Fitting a minibinder to a Tfx family DNA-binding protein

A protein surface that mixes nonpolar patches with charged side chains poses two problems at once. A partner must cover the patches closely enough to displace water, and it must leave the nearby charges either paired or solvated. The site considered here, on a Tfx family DNA-binding protein from Candidatus Hadarchaeia, sets methionine, phenylalanine and proline among acidic and basic residues.

The target sequence, which may be one domain of the protein, is: MPKDTFLTDMQVKILELRARGLTQSQIADQLKTSRANICIIERRARENLAKAERTVKFAAKLRAPAIIELKPGDDIMDAPKMIFEAADGAKIKVNLSTPEIIAKIKESSGNRLQGRSVRERIELVLTRDGGLLVY

The starting binder, 68 residues long, is: SPDNQLKIEAHDLVKDYLKANPGASEEESEKEAIKILEKRVKERGGYSKKRIERVLGDVFNVMWPEYQ

A model of the two together, with the target as the first chain:
Amino acid sequence: MPKDTFLTDMQVKILELRARGLTQSQIADQLKTSRANICIIERRARENLAKAERTVKFAAKLRAPAIIELKPGDDIMDAPKMIFEAADGAKIKVNLSTPEIIAKIKESSGNRLQGRSVRERIELVLTRDGGLLVY
Amino acid sequence: SPDNQLKIEAHDLVKDYLKANPGASEEESEKEAIKILEKRVKERGGYSKKRIERVLGDVFNVMWPEYQ
Repeated sequence: MPKDTFLTDMQVKILELRARGLTQSQIADQLKTSRANICIIERRARENLAKAERTVKFAAKLRAPAIIELKPGDDIMDAPKMIFEAADGAKIKVNLSTPEIIAKIKESSGNRLQGRSVRERIELVLTRDGGLLVY
Repeated sequence: SPDNQLKIEAHDLVKDYLKANPGASEEESEKEAIKILEKRVKERGGYSKKRIERVLGDVFNVMWPEYQ
């Protein structure tokens, strides 16, 4: 059981069983409760996960030496230059090559691209150790 | 940093070269772009030929398919 998280012990247990492939009905049977009760607890567990993820994202932005925005219509082939320019201004050595940057954007946000064009806003957060977070 | 600046210059050079030379072969284009970048940064020093080739090649390999 993870300690000192935003999740109750029951929320953790249900999420683990879901990850193993059990349905809500199967979990309800195992835990001697209704499927409806499992549904409510799982929904609250996932809401807590989402809040935690947003909190970590905000904390990363708060400390970021640079944030780069890709707007609808932007060409992702220009993103590495934008990142290197921001990094130069912040005196950070980027620990990613041009191909690695493009791959990371496509891996994390491919659903927000149409070909090489940005369809939906993508936020690139440069970290102090020269890494890149894609939101 | 000098490393970031080299990557920015490689990006602009490759983009401009491919736009200006749409009929050139892949191998010829990369070779010529490397020569141009090497000449531009030669006076500054601090960049090995191997470093220039790697940085430009990385950029070129990403961009070449997008201009075909």

All structures and outcomes here are computed rather than measured, so every effect on binding is a prediction.

The binder's first helix lays Asn4, Lys7 and Ile8 against the target's Phe84, while Asp12 and Lys15 form salt bridges with the target's Lys81 and Asp78. Its third helix meets the target's Met77, Thr98, Pro99 and Arg116. Each mutant is made from the best binder so far, the incumbent, and is judged against it.

The mutant with Asn4 to Lys and Glu66 to Lys is predicted to perform far worse than the starting design, which stays. In the first helix, Asn4 hydrogen-bonds to the backbone of the target's Ile92, and in the third, Glu66 lies against the target's Arg116. The mutant cannot be placed reliably. Losing that bond and bringing a positive charge toward arginine are both plausible causes.

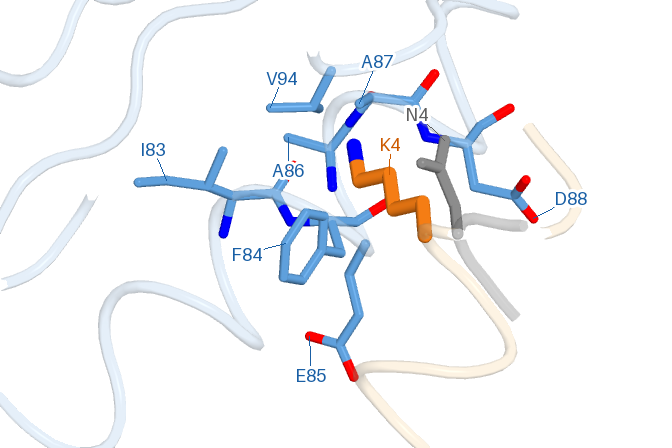
Asn4 to Lys is overlaid on the earlier pose near the target's Phe84 and Asp88, with the old side chain gray, the new one orange and target residues blue. In every panel, a dashed line is a polar contact in that particular model; only those that persist from model to model count as bonds in the text.

Two changes are made to the binder, Ser1 to Asn and Asp58 to Phe, and the predicted outcome is a steep decline. The backbone of the terminal Ser1 bonds to the target's Asp88, and Asp58, in the third helix, rests on the target's Pro99. A phenyl ring may be too bulky there, but no dependable structure emerges to show it.

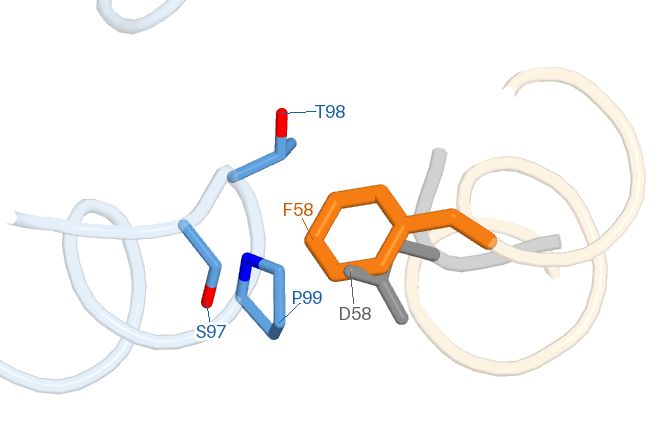
Asp58 to Phe is shown beside the target's Ser97, Thr98 and Pro99.

With Lys7 to Gln and Val59 to Ile, predicted binding improves greatly, and this mutant becomes the incumbent. Gln7 keeps the contact with the target's Phe84 and adds hydrogen bonds to the backbone and side chain of its Thr98. Ile59, in the third helix, meets the same threonine as valine did, with one more carbon. An amide that both donates and accepts hydrogen bonds may suit this spot, as may fuller packing, and the two effects cannot be separated.

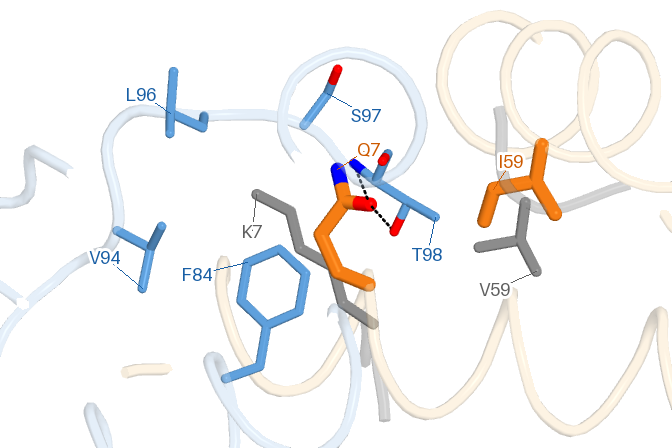
Lys7 to Gln and Val59 to Ile are shown with the target's Phe84, Val94 and Thr98.

Due to Val62 to Ile and Met63 to Phe, the modelled interaction is reinforced, and both changes are kept. These third-helix positions retain their partners, the target's Met77 and Pro99 for residue 62 and Met77 for residue 63. Larger nonpolar groups probably enclose the flexible methionine better, and its sulfur is a natural partner for an aromatic ring.

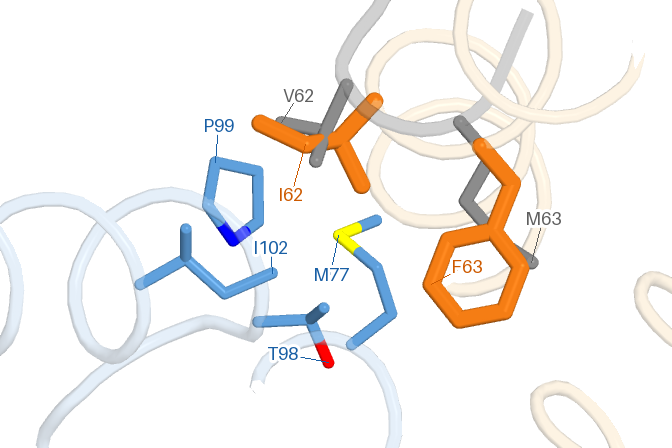
Val62 to Ile and Met63 to Phe are shown with the target's Met77, Pro99 and Ile102.

The mutant with Asn4 to Gln and Ile8 to Leu is expected to bind far less well than the incumbent. Ile8 sits among the target's Lys81, Phe84 and Glu85, while Asn4 reaches the target's backbone. Though both changes are conservative, no convincing complex results, which suggests that the length of the amide or the branching of the hydrocarbon matters.

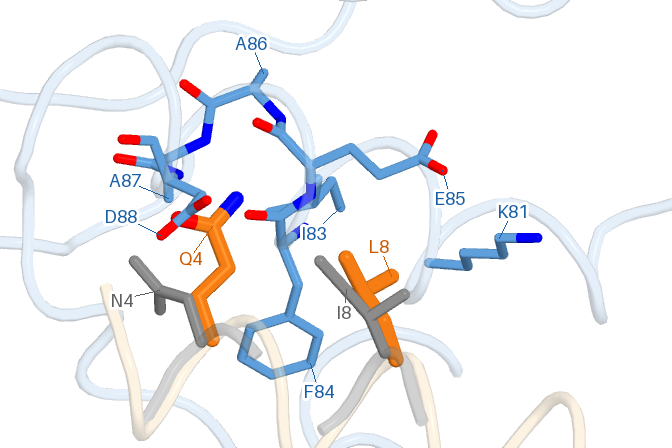
Asn4 to Gln and Ile8 to Leu are overlaid on the earlier pose near the target's Lys81, Phe84 and Asp88.

The next changes are His11 to Tyr and Asp58 to Asn, and computed binding falls sharply. His11, in the first helix, touches the target's Asp78 and Lys81, and Asp58 touches its Pro99. The mutant's position is uncertain, so crowding by the longer tyrosine is only a possibility.

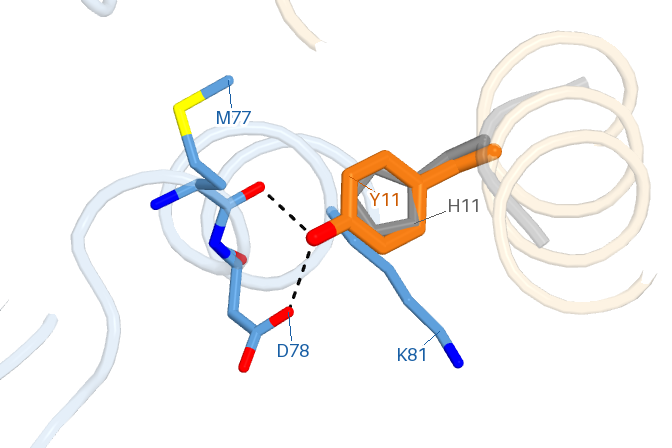
His11 to Tyr is shown with the target's Met77, Asp78 and Lys81.

With Ile8 to His and Ile59 to Ala, predicted binding weakens greatly, and the binder finds no settled placement. One change puts a polar ring where hydrocarbon met the target's Phe84, and the other removes most of the side chain that met its Thr98. Either could loosen the packing.

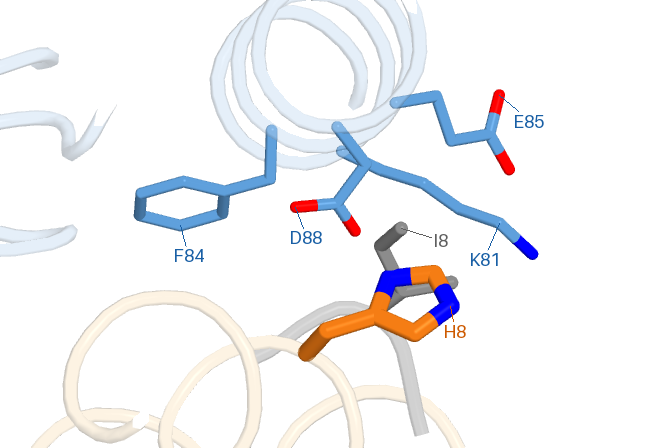
Ile8 to His is shown among the target's Lys81, Phe84, Glu85 and Asp88.

Due to Asn4 to Trp and Ile62 to Phe, the modelled interaction is severely undermined. Large rings replace the small amide beside the target's Ile92 and the branched chain on its Met77 and Pro99. They may not fit, although the model is too uncertain to locate a clash.

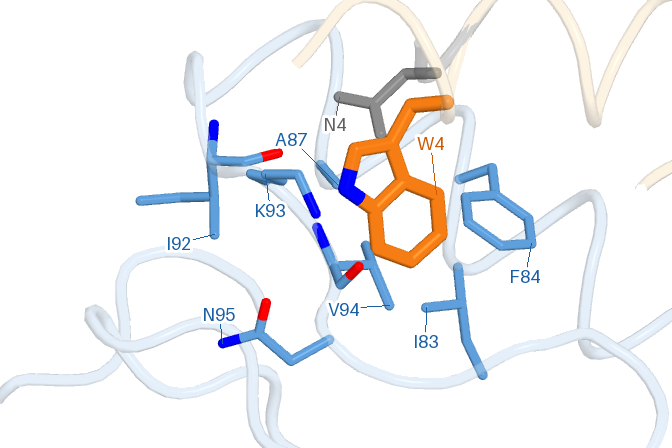
Asn4 to Trp is overlaid on the earlier pose near the target's Phe84, Ala87 and Ile92.

The mutant with Ile8 to Met and His11 to Trp is predicted to perform far worse than the incumbent. Both original residues touch the target's Lys81, and the new contacts cannot be assigned with confidence. A more flexible chain and a much larger ring may keep the first helix from seating.

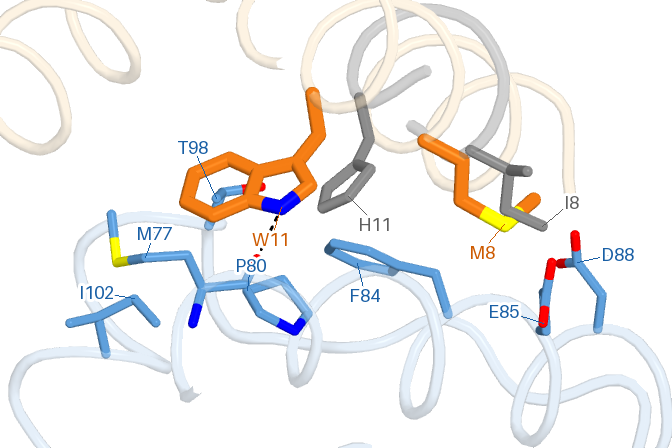
Ile8 to Met and His11 to Trp are shown with the target's Met77, Pro80, Phe84 and Glu85.

The binder next takes Asp12 to Gln and Asp58 to Ala. The predicted outcome is an improvement, and both are carried forward. Gln12 still lies against the target's Lys81 but gives up the salt bridge, and Ala58 still meets its Pro99. Exposed salt bridges often contribute little, and shedding carboxylates may lower the cost of stripping water from the interface.

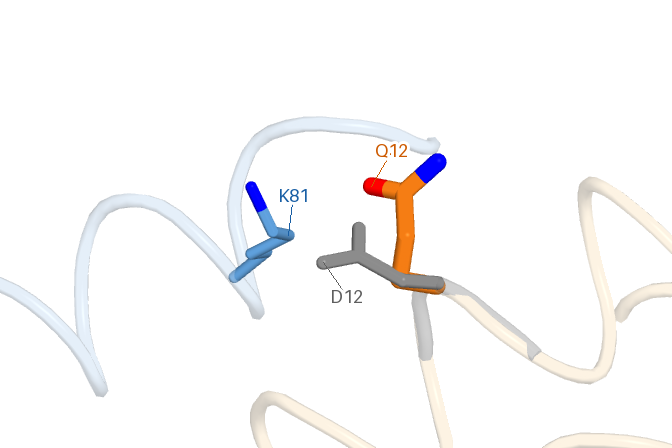
Asp12 to Gln is shown beside the target's Lys81.

With Gln12 to Glu and Phe63 to Met, predicted binding weakens markedly. Glu12 restores the salt bridge to the target's Lys81 but comes close to the like charge of its Glu85. Met63 only grazes the target's Met77, and the binder's Ile62 loses contact with Pro99. Repulsion and thinner packing may both contribute.

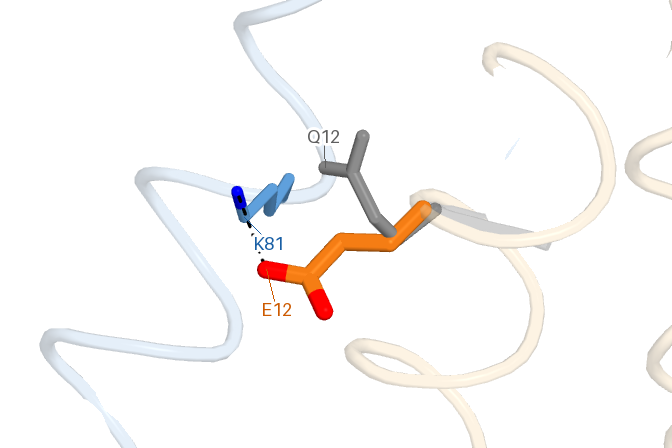
Gln12 to Glu is shown beside the target's Lys81.

Due to Asp3 to Tyr and Phe63 to Met, the computed interaction is badly undermined. Asp3, early in the first helix, hardly reaches the target's Lys93, whereas Tyr3 lies against the target's Lys93 and Phe84 and bonds to the backbone of its Leu96. Met63 still touches the target's Met77, so the contacts do not readily explain the loss. Suspicion falls on removing the Phe63 ring, a change shared with the previous mutant.

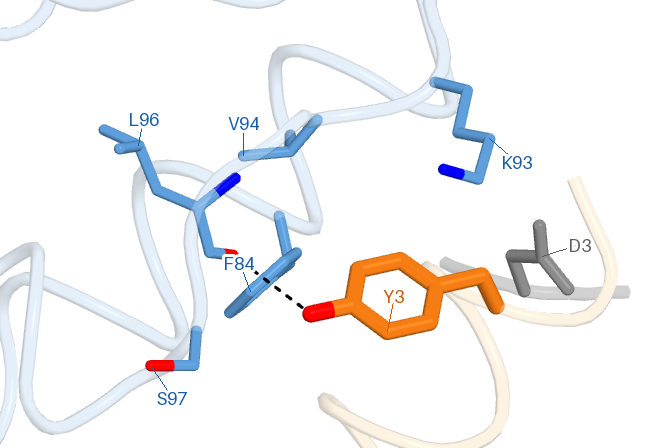
Asp3 to Tyr is shown with the target's Phe84, Lys93 and Leu96.

The mutant with Gln7 to Asn and Ile62 to Glu is predicted to perform far worse than the incumbent. Gln7 lies on the target's Phe84, and Ile62 sits among its Met77, Pro99 and Ile102. No trustworthy complex is found, but burying a charge in that nonpolar patch is probably costly, and the shorter amide may lack reach.

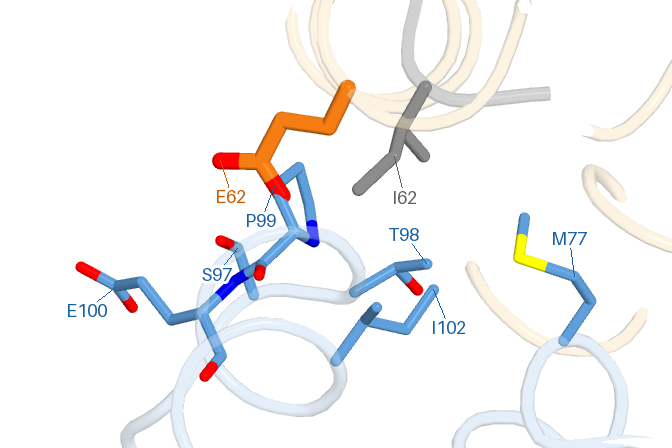
Ile62 to Glu is overlaid on the earlier pose near the target's Met77, Pro99 and Ile102.

The changes Asp3 to Tyr and Ala58 to Asp leave predicted binding about the same, and the incumbent stays. Tyr3 again reaches the target's Phe84, Lys93 and Leu96, and Asp58 meets its Pro99 as alanine did. The changes may be neutral or may cancel. Since tyrosine is tolerated here, the case for the binder's Phe63 grows stronger.

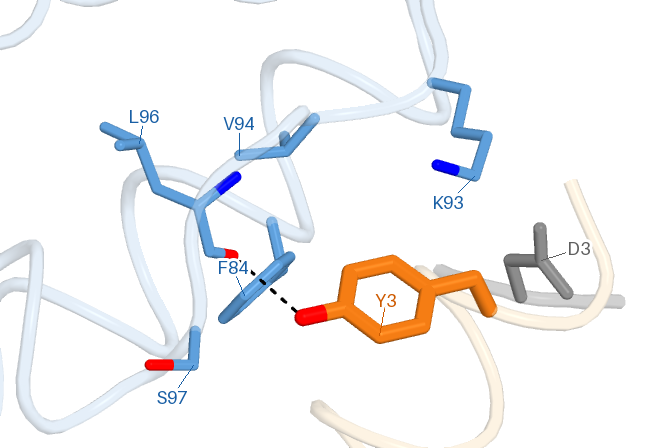
Asp3 to Tyr is shown beside the target's Phe84, Lys93 and Leu96.

With Asn4 to Val and Gln12 to Trp, modelled binding weakens greatly. Valine's side chain cannot replace asparagine's hydrogen bond to the target's Ile92, and tryptophan adds bulk where glutamine met its Lys81. The mutant's placement is unresolved, so either may be responsible.

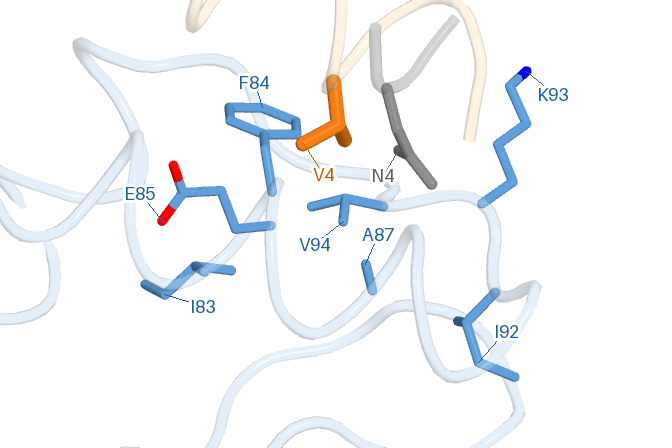
Asn4 to Val is overlaid on the earlier pose near the target's Phe84, Ala87 and Ile92.

Due to Ile62 to Val and Glu66 to Phe, the predicted interaction is seriously undermined. Val62 keeps the target's Met77 and Pro99 but falls short of its Ile102. Phe66 still touches the target's Met77 and Arg116, yet the salt bridge and backbone hydrogen bond to that arginine disappear. Both losses may matter.

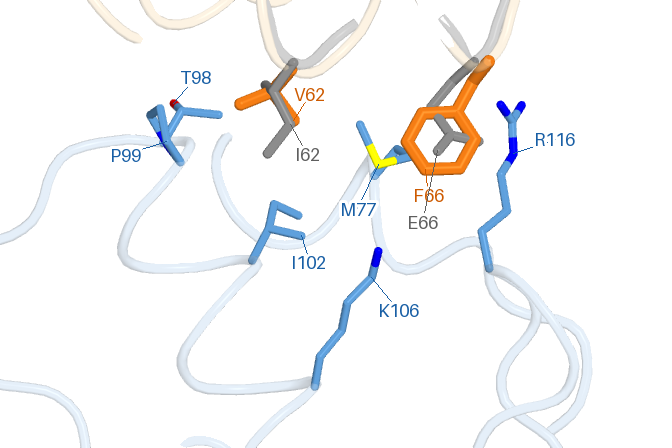
Ile62 to Val and Glu66 to Phe are shown with the target's Met77, Pro99, Ile102 and Arg116.

The mutant with Asp3 to Glu and Ala58 to Lys is expected to perform on par with the incumbent, which is retained. Glu3 trades a marginal contact with the target's Lys93 for no lasting one, and Lys58 still rests on its Pro99. Charge at position 58 appears to matter little, which hints that Gln12 supplied the gain made alongside Ala58.

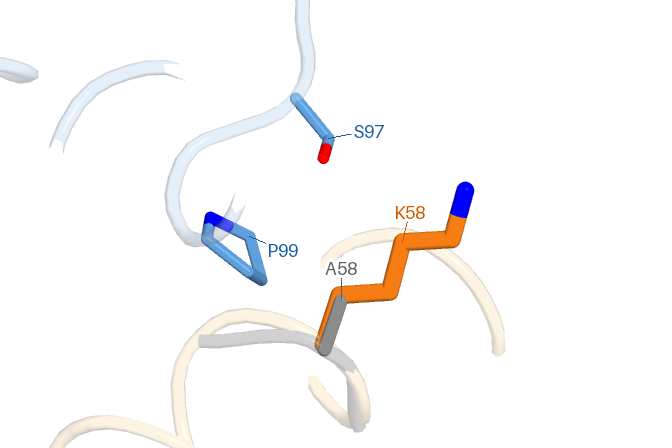
Ala58 to Lys is shown beside the target's Ser97 and Pro99.

The best design overall carries Lys7 to Gln, Asp12 to Gln, Asp58 to Ala, Val59 to Ile, Val62 to Ile and Met63 to Phe. It is predicted to bind far better than the starting design, and its interface is modelled with confidence.

Its sequence is: SPDNQLQIEAHQLVKDYLKANPGASEEESEKEAIKILEKRVKERGGYSKKRIERVLGAIFNIFWPEYQ

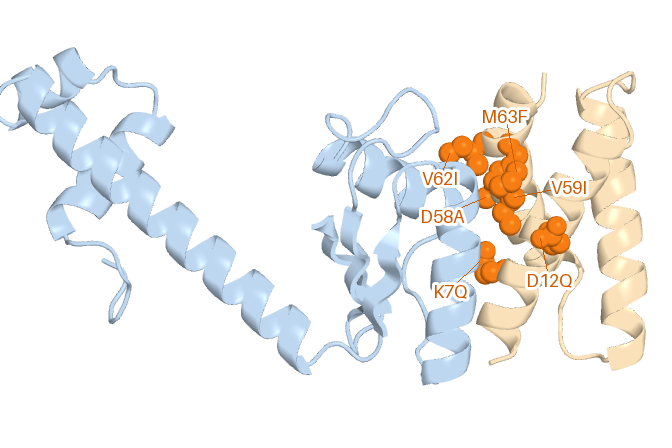
The final complex is shown with the target pale blue, the binder pale orange and the side chains that differ from the start as orange spheres.

Against this target, the predictions favor closely fitted nonpolar side chains on the binder's third helix: Ile59 on the target's Thr98, Ile62 among its Met77, Pro99 and Ile102, and the ring of Phe63 on its Met77. Beside them, an acid at position 66 pairs with the target's Arg116. On the first helix they favor Ile8 against the target's Phe84, the short amide of Asn4 at its Ile92 backbone, the compact ring of His11, and neutral glutamines at 7 and 12. Binder positions 3 and 58 are more permissive.

The predictions disfavor larger rings at 4, 11 and 62, a charge at 62, an acid at 12, and trimming the side chains at 59, 62 and 63. Every mutant that replaces Asn4 or Ile8 fares far worse, even when the replacement is similar. Because the changes come in pairs, each of these preferences remains an inference.